# Minibinder variants against an Exiguobacterium PadR-like regulator

The target was a PadR-like family transcriptional regulator from Exiguobacterium.

Target sequence: MSRDTLVLTESTYYILLCLTTPKHGYAMMQQIEQLTNGRVTIGPGTMYGVLKNLIEKRWIEVEETIGRQKIYALTEEGHHVCLQEKQRLEEVLHHAKQLLEEGYR

Starting binder sequence: SIVAELEELLAEMESKAPGYSPEAKEDFAMLKEHFQELKDQDSPEAQLDKEILYEASMMFLAYQ

All structures here were predicted, and each binding outcome was computed from the modelled interface rather than measured.

1. D49E, in binder helix 3, was predicted to be tolerated, and the starting design remained the best so far. Like the aspartate, the glutamate lay against target Lys52 and close to target Glu56. Lengthening the side chain left the two negative charges near each other, which may be why little changed.

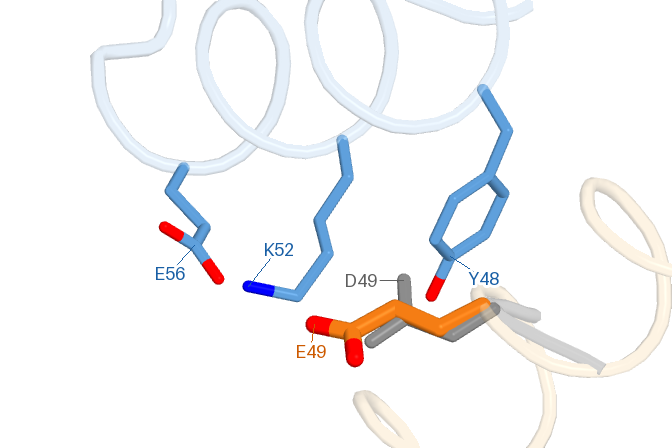
Binder substitution D49E with target Tyr48, Lys52 and Glu56, showing the old side chain in gray, the new one in orange and the target residues in blue. The close-ups each come from a single predicted structure, whose polar contacts are dashed; only those that persist from model to model count as bonds in the text.

2. D27T in helix 2, with L48Q and L53P in helix 3, greatly decreased predicted affinity. Binder Asp27 had rested on target Gly43 and Pro44 and hydrogen-bonded to the backbone of target Gly45 and Thr46. Binder Leu48 had contacted target Ile55 and Lys70, and binder Leu53 had met target Tyr48. The variant could not be placed reliably. Lost hydrogen bonds and a proline within a helix were both plausible causes, but neither was isolated.

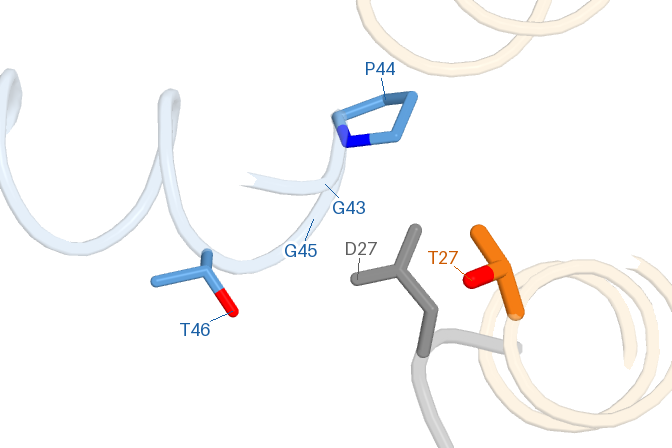
Binder substitution D27T with target Gly43, Pro44, Gly45 and Thr46.

3. The helix 3 substitutions D49N, E51S and E55K were together predicted to be very damaging. They removed the acid beside target Lys52, the salt bridge from binder Glu51 to target Lys70, and the carboxylate of binder Glu55 that hydrogen-bonded to target Tyr72. No dependable complex emerged, though a less negative helix would probably suit this basic part of the target poorly.

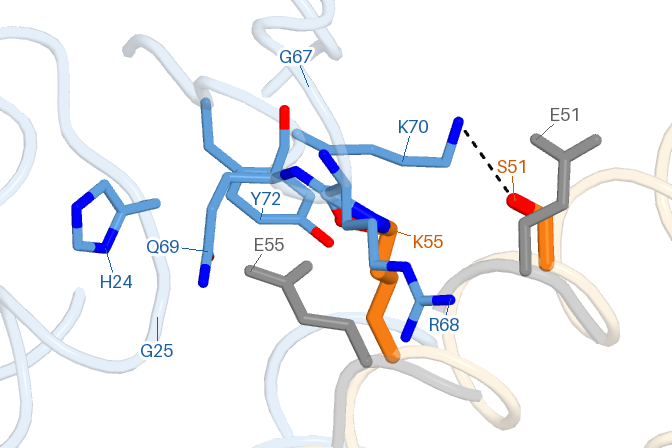
Binder substitutions E55K and E51S with target residues including Arg68, Gln69, Lys70 and Tyr72.

4. M30N in helix 2, with L53I and M59Q in helix 3, had a strongly negative predicted effect. Binder Met30 had covered target Gly45, binder Leu53 had touched target Tyr48, and binder Met59 had nestled among target Gly25, Tyr26, Met29 and Pro44. Polar amides may be poor replacements for methionine on these largely nonpolar surfaces, but the binding geometry was uncertain and the substitutions could not be judged separately.

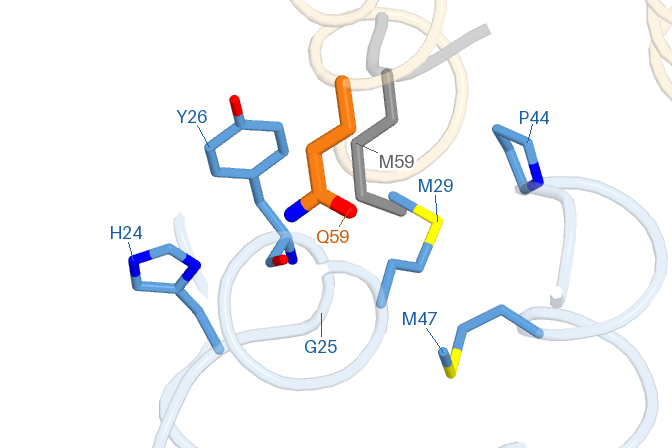
Binder substitution M59Q with target residues including Gly25, Tyr26, Met29 and Pro44.

5. E8A in helix 1, with E45Q and Y54V in helix 3, increased predicted affinity, and all three were carried forward. Binder positions 8 and 45 had no persistent target contact before or after. Binder Tyr54 had leaned on target Arg68, which the valine only grazed. Elsewhere, binder His34 gained a hydrogen bond to the backbone of target Gly45, and binder Ile52 and Glu55 gained contacts with target Lys70 and Gln69, respectively. The binder may have settled differently, though no single substitution could be credited.

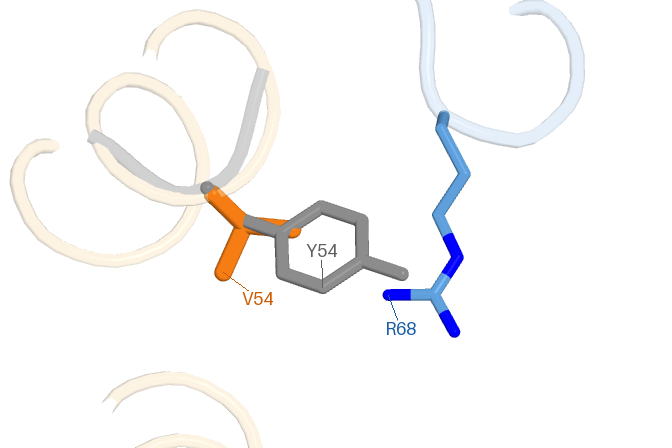
Binder substitution Y54V with target Arg68.

6. Q45F, in helix 3, was predicted to weaken binding relative to the new best design so far. Neither glutamine nor phenylalanine held a lasting contact with the target, so the contacts did not explain the decrease.

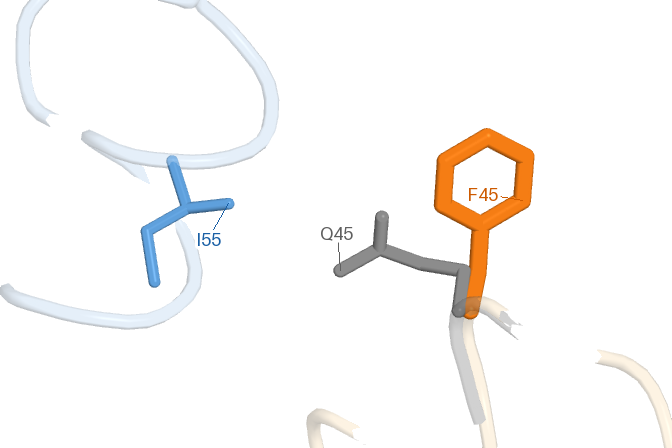
Binder substitution Q45F with target Ile55.

7. With L48Q, I52R and M59F in helix 3, predicted affinity decreased sharply. Binder Gln48 kept little of the leucine's contact with target Lys70. Binder Arg52 retained the isoleucine's partners, target Tyr48 and Lys70, and added target Tyr72. Binder Phe59 stayed on target Tyr26, Met29 and Pro44 but lost target Gly25, while binder Glu51 no longer lay against target Lys70. A positive charge beside that lysine may have been costly, as may the rigid ring replacing methionine.

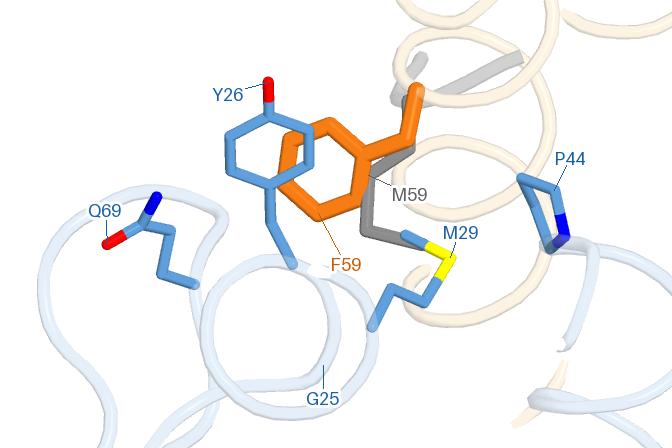
Binder substitution M59F with target Gly25, Tyr26, Met29, Pro44 and Gln69.

8. E55R, alone in helix 3, was predicted to be very harmful. Binder Glu55 had contacted target Gln69 and hydrogen-bonded to target Tyr72 and the backbone of target Lys70. The arginine instead lay against target Arg68 and bonded to its backbone. Binder Ile52 also lost contact with target Lys70, and binder Met58 with target Arg68. The site appeared to prefer an acidic hydrogen-bond acceptor, consistent with variant 3, which included lysine here.

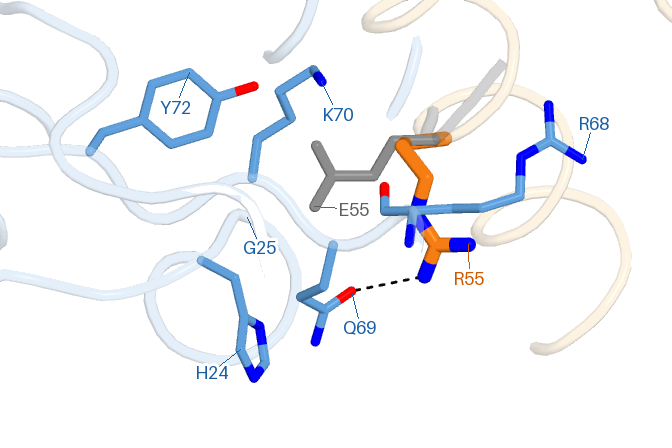
Binder substitution E55R with target residues including Arg68, Gln69, Lys70 and Tyr72.

9. The predicted effect of L31V, in helix 2, was negative. Binder Leu31 had sat against target Gly45, whereas valine scarcely reached it. Glycine has no side chain to meet a partner halfway, so the extra length of leucine was probably needed to close the gap.

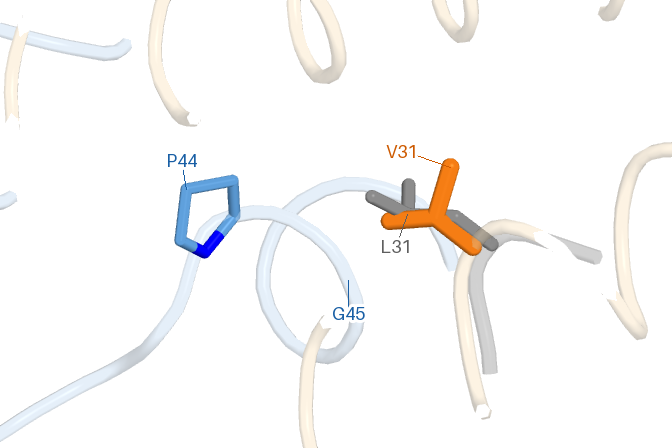
Binder substitution L31V with target Pro44 and Gly45.

10. I52T, in helix 3, was predicted to weaken binding greatly. Binder Ile52 had fitted against target Tyr48 and Lys70. Threonine kept the tyrosine contact and hydrogen-bonded to the lysine, but binder Leu48 lost target Lys70, and binder Asp49 was no longer beside target Lys52 and Glu56. The new hydrogen bond apparently did not make up for the loss of nonpolar bulk and neighbouring contacts.

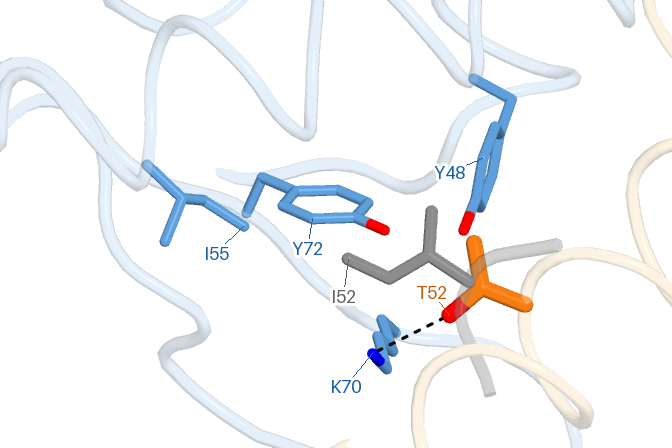
Binder substitution I52T with target Tyr48, Ile55, Lys70 and Tyr72.

11. Q45W, in helix 3, produced a large decrease in predicted affinity. Like glutamine, tryptophan made no consistent target contact. Binder Val54 gained contact with target Arg68, while binder His34 lost its hydrogen bond to target Gly45. These shifts offered no clear explanation, although both aromatic residues tried at this position had fared worse than glutamine.

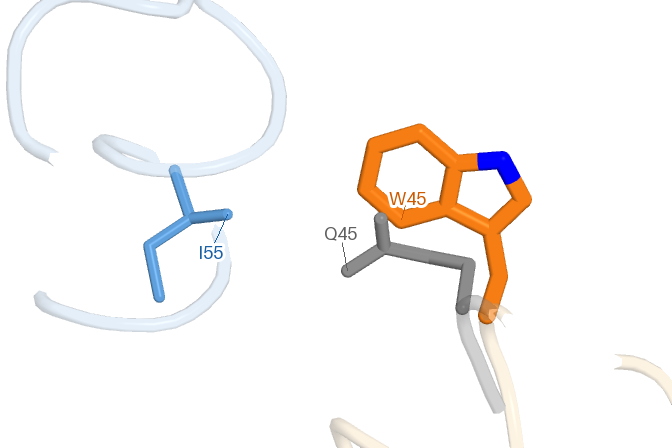
Binder substitution Q45W with target Ile55.

12. L31T in helix 2, with I52Y and V54P in helix 3, was predicted to be severely damaging. Binder Leu31 had contacted target Gly45, binder Ile52 had met target Tyr48 and Lys70, and binder Val54 had brushed target Arg68. The new arrangement was too uncertain to interpret. Shortening position 31 echoed variant 9, but crowding by tyrosine or helix distortion by proline could also have contributed.

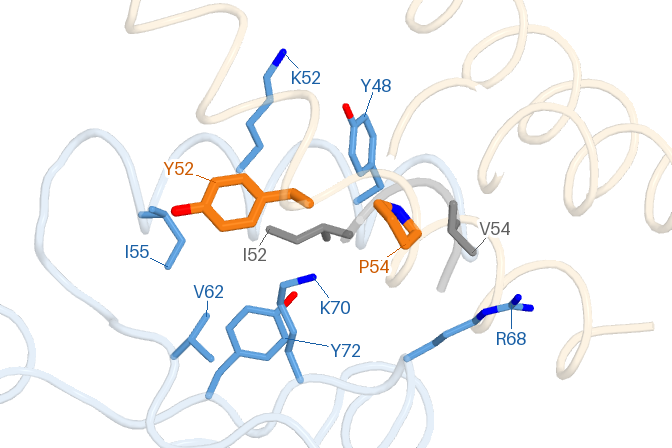
Binder substitutions I52Y and V54P with target residues including Tyr48, Arg68, Lys70 and Tyr72.

13. D49E, now made on the design from variant 5, was predicted to be harmless but offered no gain and was not kept. Binder Asp49 had touched target Tyr48 and Lys52, and glutamate retained only the lysine contact. Its charge still sat near target Glu56. The hydrogen bond from binder His34 to target Gly45 disappeared, suggesting that this bond mattered little.

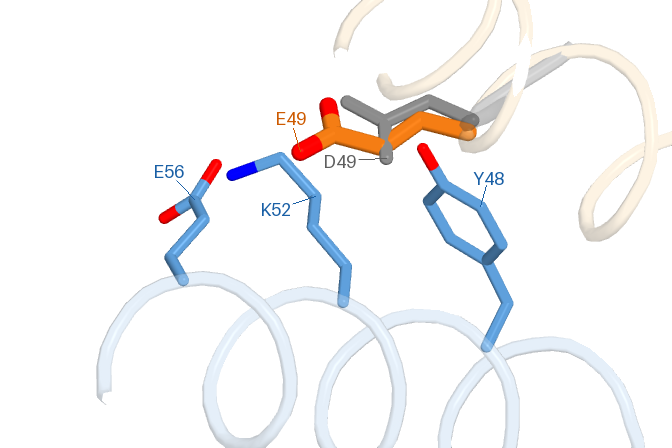
Binder substitution D49E with target Tyr48, Lys52 and Glu56.

14. D49L, at the same helix 3 position, was predicted to strengthen binding, and this variant became the best design so far. Leucine gave up target Tyr48 but stayed against target Lys52, with no charge to repel target Glu56. Binder Leu48 gained contact with target Val62. The increase came despite lost hydrogen bonds from binder His34 to target Gly45 and from binder Glu55 to target Tyr72, and a lost contact between binder Ile52 and target Lys70. Since glutamate had twice made no difference, relief of repulsion and nonpolar contact with the carbon chain of target Lys52 were likely reasons.

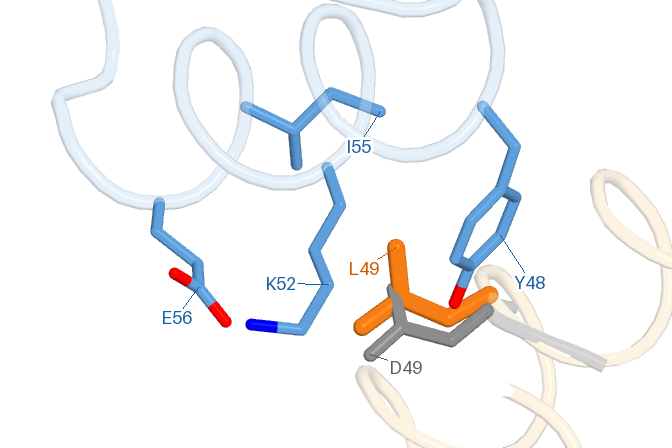
Binder substitution D49L with target Tyr48, Lys52, Ile55 and Glu56.

15. M30D, H34T and E37D, all in helix 2, had a large negative predicted effect against the best design so far. Binder Met30 had covered target Gly45 and Thr46, binder His34 had rested on target Tyr48, and binder Glu37 had only skimmed target Lys52. The variant had no reliable placement. Shorter side chains and a new charge at position 30 may have undermined this face of the helix.

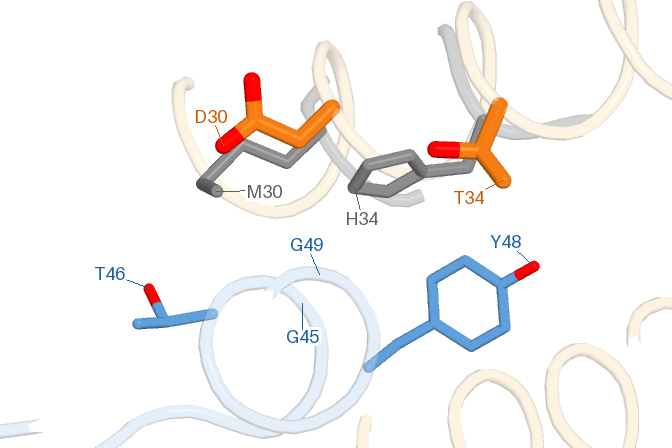
Binder substitutions H34T and M30D with target Gly45, Thr46, Tyr48 and Gly49.

16. E37R and L38I in helix 2, with A56R in helix 3, were predicted to be highly harmful. Binder Glu37 and Leu38 had made only glancing contacts with target Lys52 and Tyr48, respectively, whereas binder Ala56 had sat directly against target Pro44. Arginine may not have fitted in the alanine's space, but with three substitutions and no trustworthy complex, this remained an inference.

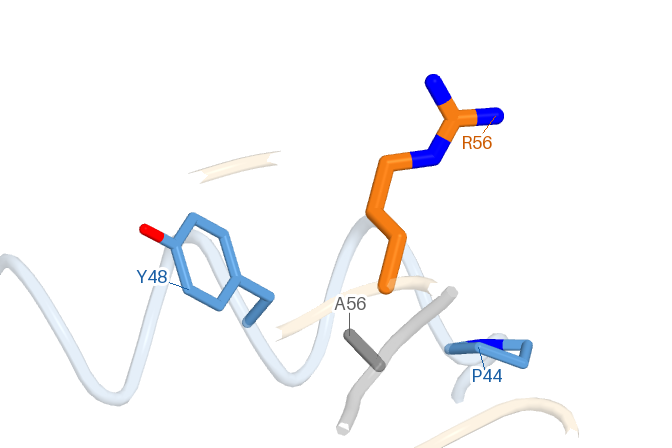
Binder substitution A56R with target Pro44 and Tyr48.

The best design overall was variant 14, carrying E8A, E45Q, D49L and Y54V. Its predicted affinity was far higher than that of the starting design, and its interface was modelled with confidence.

Final binder sequence: SIVAELEALLAEMESKAPGYSPEAKEDFAMLKEHFQELKDQDSPQAQLLKEILVEASMMFLAYQ

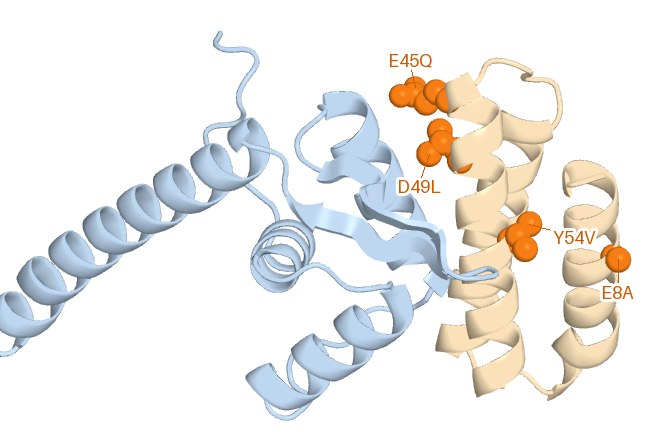
The whole final complex, with the target in pale blue, the binder in pale orange and the side chains that differ from the start as orange spheres.

Overall, the predictions favored a binder whose helices 2 and 3 closely covered target Pro44, Gly45 and Tyr48. On binder helix 2, Asp27 supplied a hydrogen-bond acceptor for the target backbone, Met30 and Leu31 supplied long nonpolar side chains over target Gly45, and His34 met target Tyr48. On helix 3, hydrophobic Ile52 and Leu53 also lay against that tyrosine. Binder Ala56, Met59 and Phe60 surrounded target Pro44, and binder Met59 and Tyr63 engaged target Tyr26. Single substitutions supported leucine at position 31 and isoleucine at 52, while the case for the others rested on contacts or combined substitutions.

The favored charge depended on the site. Binder position 49, near target Glu56, did better with leucine than with either acid. Near target Lys70, the best design kept binder Glu51 for a salt bridge and Glu55 for a backbone hydrogen bond. Binder Ala8, Gln45 and Val54 were favored as a group. The predictions argued against a positive residue at binder position 55, a small polar one at 52, a shorter one at 31 and aromatics at 45. Less directly, they also disfavored prolines in helix 3, polar replacements for binder Met30 and Met59, and a bulky charged residue at position 56.